Side-chain replacements in a minibinder directed at the PARP6 catalytic domain

A protein surface that mixes nonpolar side chains with charged and polar ones sets a binder two tasks at once: to cover the nonpolar groups closely, and to leave each charge either a partner or access to water. The largely helical site considered here, on the catalytic domain of the human mono-ADP-ribosyltransferase PARP6, posed this problem for an 82-residue minibinder with three helices. All structures were computed rather than measured, so every effect on binding should be read as a prediction.

Target sequence: EMTQGSYLEIKKQMDKLDPLAHPLLQWIISSNRSHIVKLPLSRLKFMHTSHQFLLLSSPPAKEARFRTAKKLYGSTFAFHGSHIENWHSILRNGLVNASYTKLQLHGAAYGKGIYLSPISSISFGYSGMGKGQHRMPSKDELVQRYNRMNTIPQTRSIQSRFLQSRNLNCIALCEVITSKDLQKHGNIWVCPVSDHVCTRFFFVYEDGQVGDANINTQDPKIQKEIM

Starting binder sequence: SSERERERERRFLKRIIQNAAFFIADFLSHHGDDDDDDKDFSMSFFRLFIEALSSDDDDIENELPEFGSLFKFFIRRIKRRR

Co-folded model of the target and the binder:
Amino acid sequence: EMTQGSYLEIKKQMDKLDPLAHPLLQWIISSNRSHIVKLPLSRLKFMHTSHQFLLLSSPPAKEARFRTAKKLYGSTFAFHGSHIENWHSILRNGLVNASYTKLQLHGAAYGKGIYLSPISSISFGYSGMGKGQHRMPSKDELVQRYNRMNTIPQTRSIQSRFLQSRNLNCIALCEVITSKDLQKHGNIWVCPVSDHVCTRFFFVYEDGQVGDANINTQDPKIQKEIM
Amino acid sequence: SSERERERERRFLKRIIQNAAFFIADFLSHHGDDDDDDKDFSMSFFRLFIEALSSDDDDIENELPEFGSLFKFFIRRIKRRR
Repeated sequence: EMTQGSYLEIKKQMDKLDPLAHPLLQWIISSNRSHIVKLPLSRLKFMHTSHQFLLLSSPPAKEARFRTAKKLYGSTFAFHGSHIENWHSILRNGLVNASYTKLQLHGAAYGKGIYLSPISSISFGYSGMGKGQHRMPSKDELVQRYNRMNTIPQTRSIQSRFLQSRNLNCIALCEVITSKDLQKHGNIWVCPVSDHVCTRFFFVYEDGQVGDANINTQDPKIQKEIM
Repeated sequence: SSERERERERRFLKRIIQNAAFFIADFLSHHGDDDDDDKDFSMSFFRLFIEALSSDDDDIENELPEFGSLFKFFIRRIKRRR
């Protein structure tokens, strides 16, 4: 519930930025479809990040279709990795075929579908943590880009926060239906049916830490901690 | 009480920052060029989204200046055609 004072102050600040800011912001707010909750590090300590998030729901119709398939075929957990620039779409729209995986960009041999792995290190490779030659811009390059956009910070502390490391890497822990459609090619799994994958948790890593972590979702100890 | 009113205001602000940062990150990722600037700002908005999700309600006001600076960039981008 919005109070009259809070609304007016926000509108005043937006009108200072630009006459279009408030209408645009209102339109943006009305489109939110995701429910995402921060979790403590202790929830899934084996992932070694404090940036853990639970996705509370998909749209009700998708969740219902997933649940129906789960009753028939069961489910398990697997990781999904993708470049950081895809995650806002993934979180808003769910996983869809091919648009969120780099295996197809690298000549993946296993066909169309959502690419998953029971092994965390494999999915980290698709998030940009692998040897993909993704070069981090230097601090000087970031300062130049910031200044080129004519974004003048009000304080030096705000400029410093903006220019902190921007190399975020995300992976998801997904629930996937174990029907005959799920293709398992060793530790690379391909699910061609988008309704058979629900993103349940996602994790964010700063500075592209290439993990030695080799978490296996098929390990009973890991399965117990997830459930 | 006035404390409950302030708490509601902070939750509202948090929701605004979360929703705007998320939408703008998605927009720049889909409608930006392969220009490093659009990618950089898309990632900056996504980082702000993660920070807003992670912040306590009491701390969300610390993110407002960063949001304002980034949102000004987004407005300028919208006004200019690619």

Each variant was made from the running best and compared with it. The first running best was the starting design, which could not be placed on the target with confidence.

The binder bearing S1→M was predicted to engage the target about as tightly as the running best did. The replacement exchanged a small hydroxyl side chain for a longer, nonpolar thioether in the loop at the binder's amino terminus. Neither version had a reliable placement from which to read contacts. Chain ends are often mobile, which may explain the indifference, and S1 was kept.

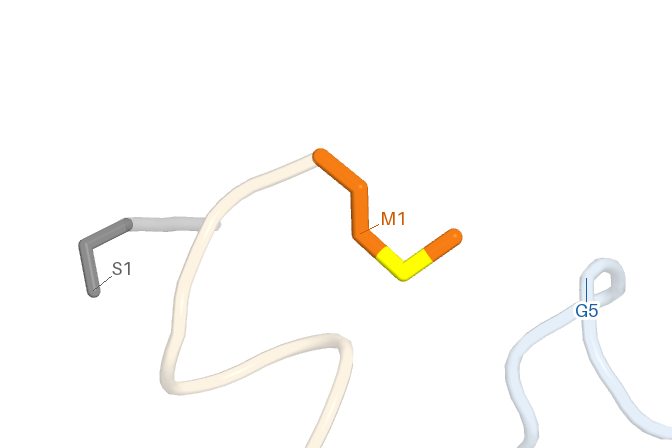
The binder's S1→M replacement near target G5, with the old binder laid onto the new pose, the old side chain in gray, the new one in orange and the target residue in blue. The close-ups each come from a single predicted structure, whose polar contacts are dashed; the description keeps to bonds found in a majority of the models.

Within the binder, the A20→L change probably decreased its predicted affinity for the target. Alanine and leucine both suit a helix, but leucine needs considerably more room, and this position in helix 1 may not have offered it. With the docking uncertain before and after, crowding remained a conjecture. The replacement was dropped.

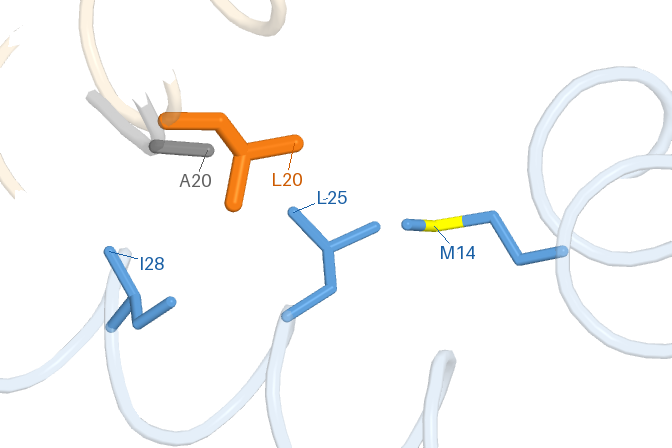
The binder's A20→L replacement, with target M14, L25 and I28.

For I50→V, the prediction was likely worse binding. This replacement in helix 2 preserved a branched, nonpolar side chain but shortened it by one carbon. No contacts could be assigned to either residue, although a penalty for so conservative a change suggested that the extra bulk of isoleucine filled space, whether against the target or within the binder. I50 stayed.

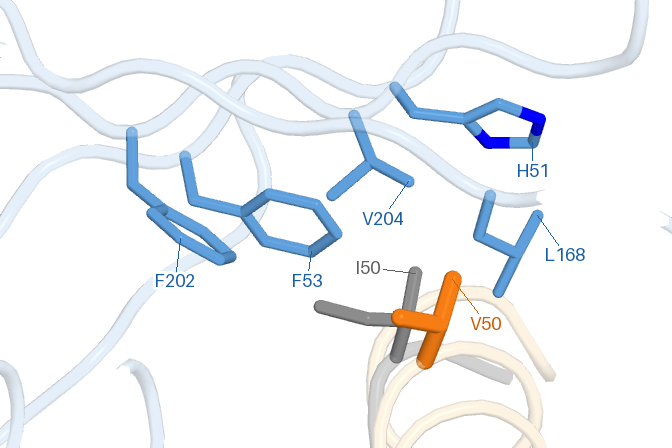
The binder's I50→V replacement, with target H51, F53, L168, F202 and V204.

Against the running best, N62→D likely tied on predicted binding. Aspartate has nearly the shape of asparagine, so the main effect was to add a negative charge to helix 3. Neither model settled on a binding arrangement that could show whether this charge met the target, and asparagine was retained.

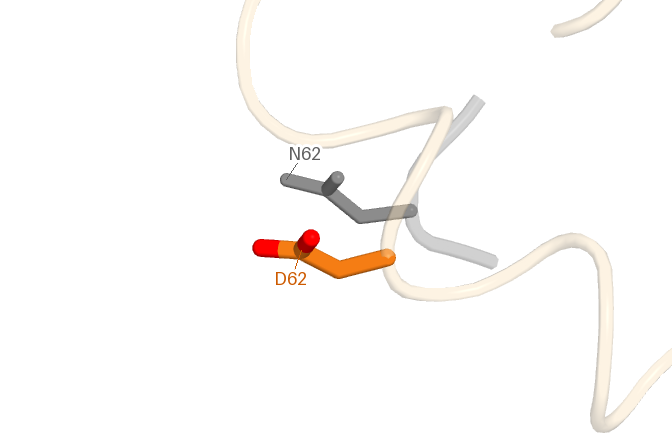
The binder's N62→D replacement, with no target residue near enough to be drawn.

With F12→E and F41→L together, the modelled complex seemed about as tightly bound as before. The first replacement put a carboxylate in place of an aromatic ring in helix 1, and the second put a smaller nonpolar group in place of a ring in helix 2. A tie between two poorly placed binders was weak evidence that either ring was dispensable, and the separate effects were unknown. Both phenylalanines remained.

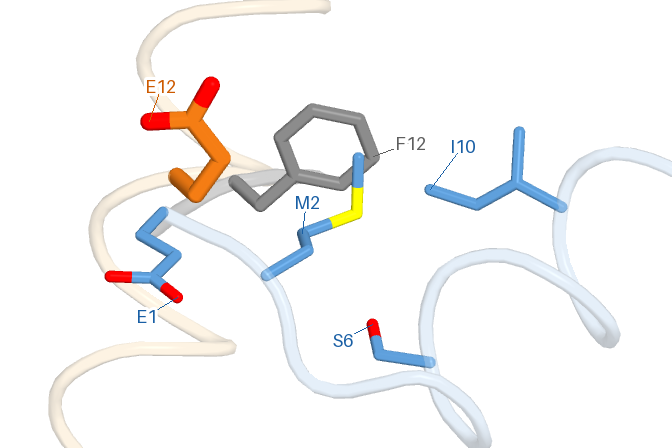
The binder's F12→E replacement, with target E1, M2, S6 and I10.

The binder bearing E63→Y and P65→E was expected to hold the target about as tightly as the running best did. In helix 3, this pair moved a negative charge two positions along, added an aromatic ring and removed a proline. Removing proline restores a backbone hydrogen-bond donor and can regularize a helix, but no benefit emerged and the binder's position stayed unresolved. Neither replacement was carried forward.

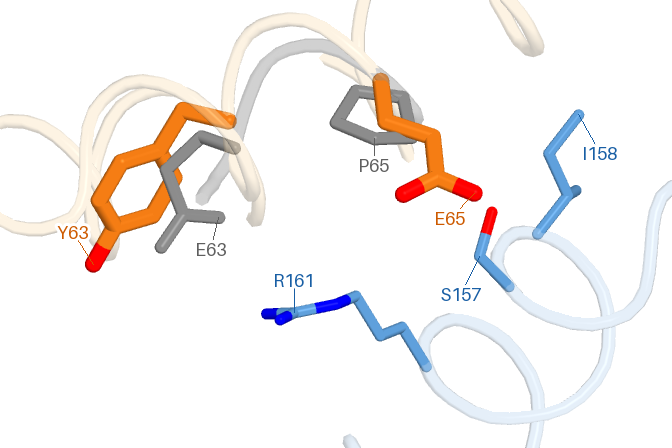
The binder's E63→Y and P65→E replacements, with target S157, I158 and R161.

The F67→W change decreased the binder's computed affinity for the target. Tryptophan kept this position in helix 3 aromatic while adding a second ring and a polar NH group. There were no dependable contacts to compare, but one possible reading was that the position suited the size and shape of a phenyl ring better than those of an indole. F67 was retained.

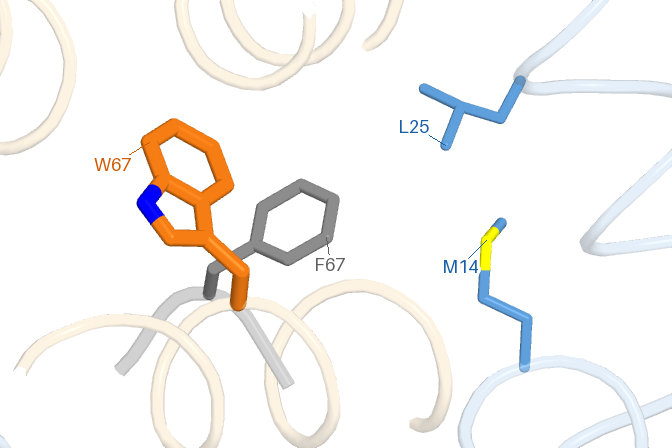
The binder's F67→W replacement, with target M14 and L25.

The forecast for S44→P with S54→D was likely worse binding. Both replacements lay in helix 2, where proline could have interrupted backbone hydrogen bonding, and where aspartate added a negative charge just ahead of the binder's acidic stretch from D56 to D59. Either could have been costly. This variant did not separate them or yield a trustworthy docking, and both serines were kept.

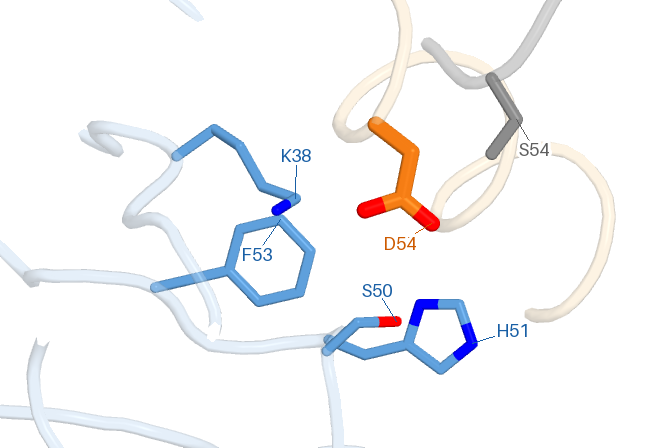
The binder's S54→D replacement, with the old binder laid onto the new pose and target K38, S50, H51 and F53 drawn.

Against the running best, S42→G came out about even on predicted binding. Glycine removed a small polar side chain from helix 2 and allowed the backbone more freedom, which usually costs a helix some stability. No corresponding penalty appeared, and the uncertain placement of both binders offered no explanation. The running best was unchanged.

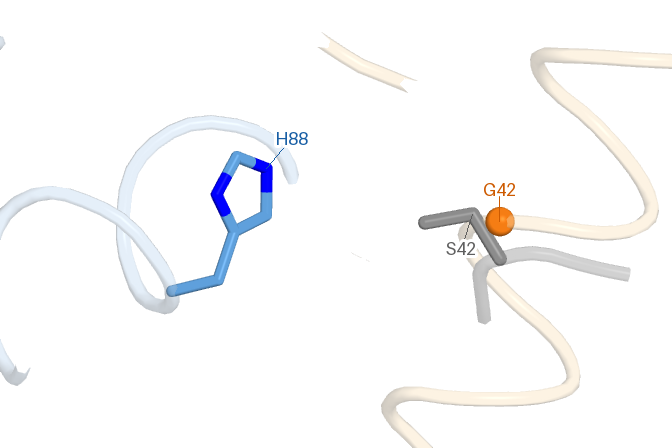
The binder's S42→G replacement, with target H88.

With E9→T and F22→Q, the modelled complex seemed more loosely bound. Helix 1 lost a negative charge at one position, where it received a residue less suited to helices, and exchanged an aromatic ring for a polar amide at the other. A weaker helix and a smaller nonpolar surface were both plausible causes, but no reliable contacts distinguished them. The pair was discarded.

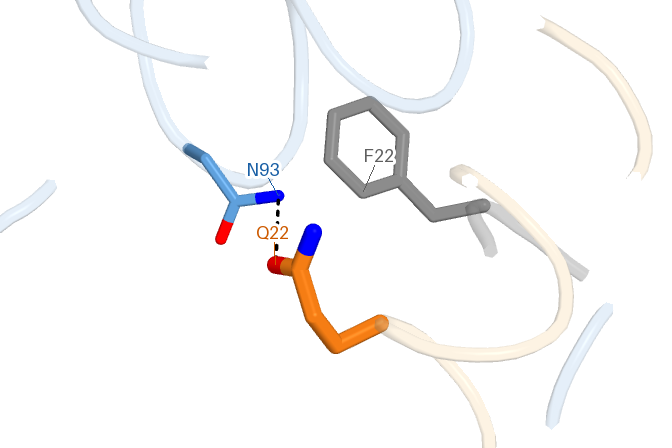
The binder's F22→Q replacement near target N93, with the old binder laid onto the new pose.

The binder bearing M43→L was predicted to engage the target less tightly than the running best did. The two residues are similar in size and both nonpolar, but methionine is unbranched and flexible, whereas leucine forks near its tip. Although neither binder was securely located, the result suggested that nonpolar character alone was not enough at this position in helix 2. M43 stayed.

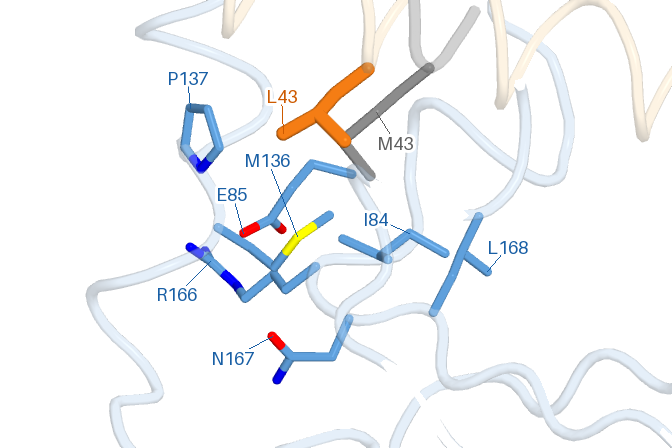
The binder's M43→L replacement, with target I84, E85, M136, P137, R166 and L168.

Within the binder, the combined R15→Y and S29→F changes increased its predicted affinity for the target. The binder now took up a defined position, in which both new rings on helix 1 met the target. Binder Y15 lay against target I29 and formed a hydrogen bond with target R33, while binder F29 rested on target E85 and H88.

Tyrosine plausibly suited its surroundings by offering a ring to the isoleucine and a hydrogen-bonding group to the target arginine, which might have repelled the original R15. Phenylalanine offered far more surface than serine to a histidine ring and the aliphatic part of a glutamate. Because the replacements arrived together, neither could be credited alone. Both were carried forward in the new running best.

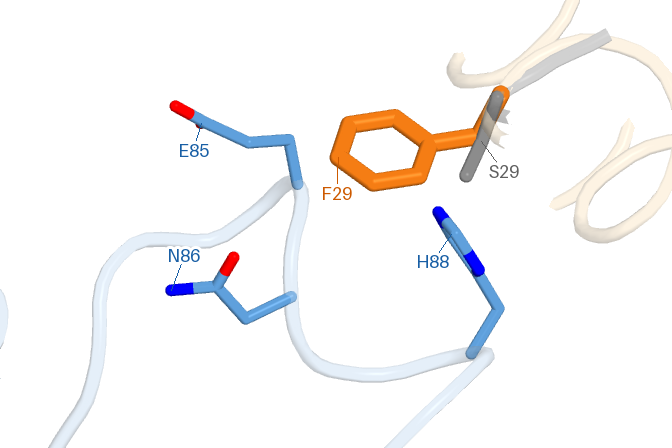
The binder's S29→F replacement, with target E85, N86 and H88.

For M43→D, the prediction was far worse binding. In the running best, binder M43 in helix 2 lay against target I84, and with aspartate the binder could no longer be placed reliably. A short, charged side chain is a poor partner for isoleucine, and the neighboring target E85 may also have repelled it. Together with the earlier loss for leucine, this pointed to a need for a long, pliable, nonpolar side chain. Methionine was again retained.

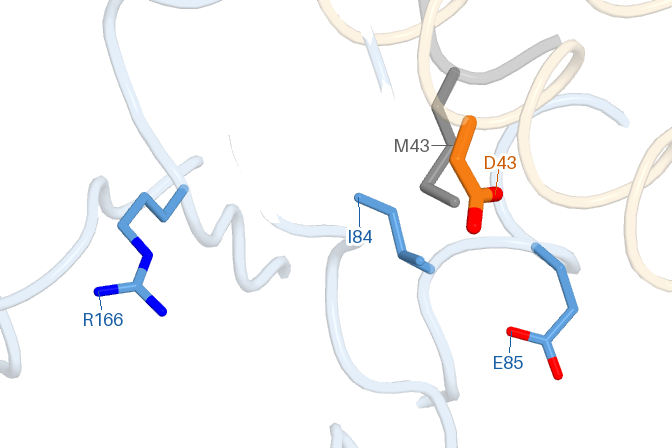
The binder's M43→D replacement, with target I84, E85 and R166.

Against the running best, S54→D on its own likely lost on predicted binding. Binder S54 in helix 2 had formed a hydrogen bond with target H51, whereas the aspartate variant lacked a well-defined docking. Serine's small, neutral hydroxyl can donate or accept a hydrogen bond, while a carboxylate can only accept one and is costly to remove from water. The same liability may have contributed when this replacement accompanied S44→P, though that was in a different background. S54 was kept.

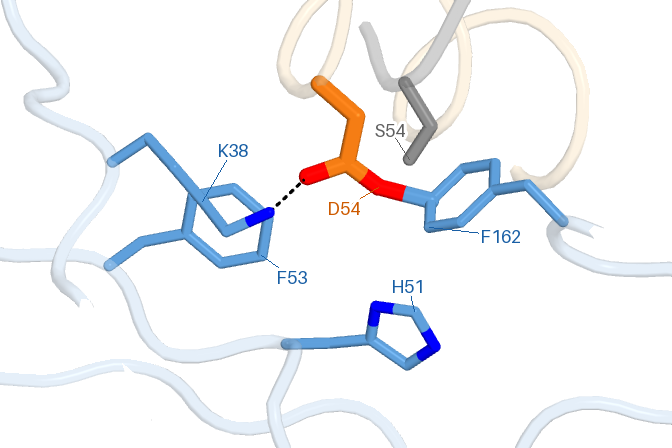
The binder's S54→D replacement, with target K38, H51, F53 and F162.

With E66→I, the modelled complex seemed more tightly bound. Binder E66 in helix 3 had formed a salt bridge with target R161, and isoleucine instead settled against target L142 and Y146. The binder also shifted on the target, and helix 2 gained contacts: binder F41 with target R145, binder M43 with target E85, and binder F46 with target M136.

An exposed salt bridge competes with water and often contributes little, so covering a leucine and a tyrosine was plausibly the better use of this position. Some of the gain may also have come from the repositioning of helix 2. This variant became the running best.

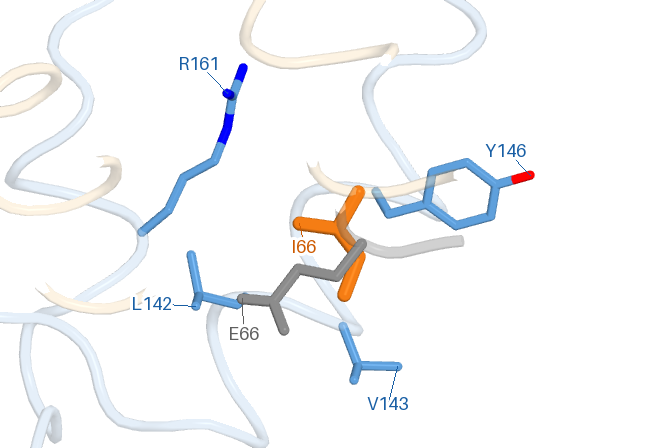
The binder's E66→I replacement, with target L142, V143, Y146 and R161.

The binder bearing R8→H was predicted to engage the target about as tightly as the running best did. Binder R8 in helix 1 had only grazed target E1, and the shorter histidine made no persistent contact. Further along the helix, binder F12 met target S6, binder L13 met target I10, and the hydrogen bond between binder Y15 and target R33 reappeared. These adjustments brought no net benefit, and position 8 appeared peripheral. Arginine stayed.

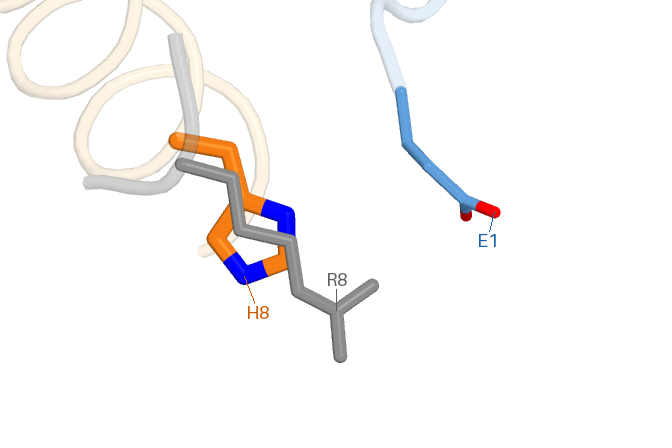
The binder's R8→H replacement, with target E1.

The G68→L change increased the binder's computed affinity for the target. Binder G68 in helix 3 had made only glancing contact with target L17, whereas leucine reached target Q13 and M14. Elsewhere, binder F12 moved from target I10 to Y7, binder L13 took up contact with target I10, and binder F67 met target L25.

Leucine probably filled space that glycine had left empty, pairing with the nonpolar methionine and the methylene groups of the glutamine. Its stronger preference for helices may also have steadied helix 3. The replacement was carried forward into the running best.

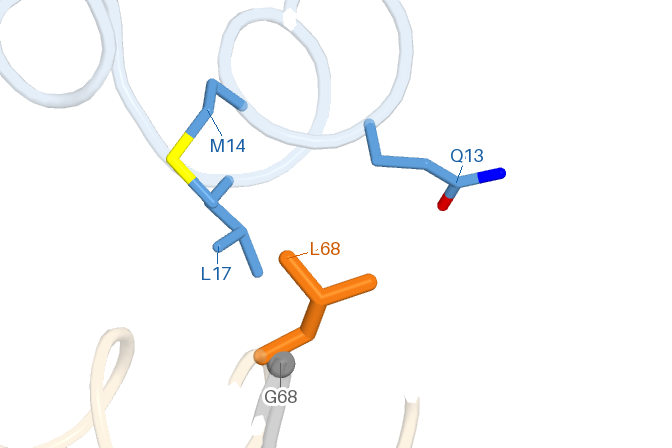
The binder's G68→L replacement, with target Q13, M14 and L17.

For H31→Y, the prediction was likely no change in binding. Neither histidine nor tyrosine at this position in helix 1 maintained contact with the target. Binder F12 moved from target Y7 back to I10, binder F29 gained target K102, and binder D37 gained target R145, while binder F22 lost target S34 and binder F67 lost target L25. These exchanges apparently balanced, and the larger ring had no partner of its own. H31 was retained.

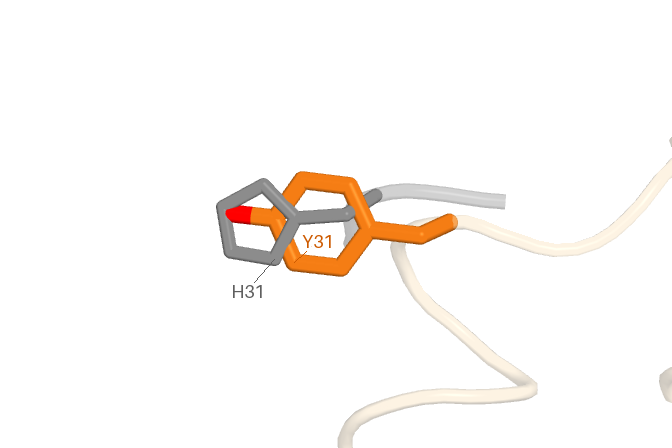
The binder's H31→Y replacement, with no target residue near enough to be drawn.

The best design overall carried R15→Y, S29→F, E66→I and G68→L. It was predicted to bind far better than the starting design, although confidence in its modelled interface was only moderate.

Final binder sequence: SSERERERERRFLKYIIQNAAFFIADFLFHHGDDDDDDKDFSMSFFRLFIEALSSDDDDIENELPIFLSLFKFFIRRIKRRR

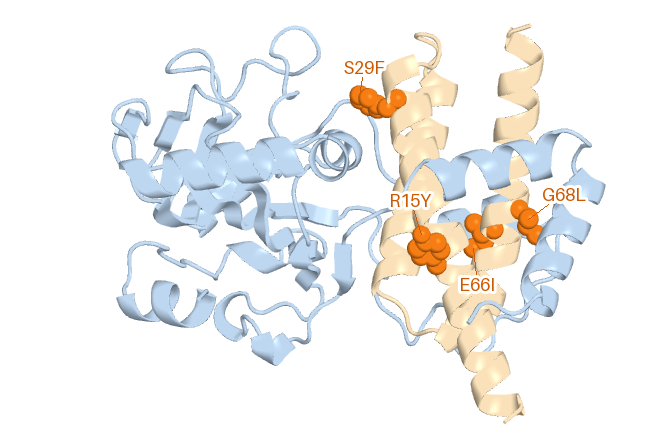
The whole final complex, with the target in pale blue, the binder in pale orange and the side chains that differ from the start as orange spheres.

Taken together, the predictions favored a broad nonpolar interface shared among all three binder helices. On helix 1 of the final model, F12 lay against target M2 and Y7, L13 against S6 and I10, and I16 against L25 and I29. Binder F22 and F23 covered a region including target W27, I28, L91 and R92, and binder F29 rested on target H88. Aromatic residues at binder positions 15 and 29 were favored as a pair, although the contacts of Y15 came and went and were not among those of the final model.

On helix 2, the predictions preferred flexible methionine at position 43, near target I84 and E85, isoleucine over valine at 50, against target F202, and serine over aspartate at 54. Binder F46 lay against target W87, H88, L91 and M136, and binder R47 reached target M136 and L142 while hydrogen bonding to the backbone of P137. On helix 3, they favored aliphatic side chains at 66, against target L142 and V143, and at 68, against target Q13 and M14, with phenylalanine at 67 against target L25. Binder F71 extended this surface over target M14, A21 and L25, and binder L70 and F73 met target Y146. Salt bridges joined binder D26, D59 and K79 to target R92, R161 and D18, respectively, but no variant tested their value.

The changes to avoid, according to the predictions, were aspartate at binder position 54 and especially at 43, leucine at 43, valine at 50, tryptophan at 67 and probably leucine at 20. S44→P and the combination of E9→T with F22→Q were disfavored only in paired variants, and the replacements at positions 1, 8 and 31 offered nothing. Predicted binding was best served by nonpolar side chains of suitable size and shape, placed where the target had a surface to meet them.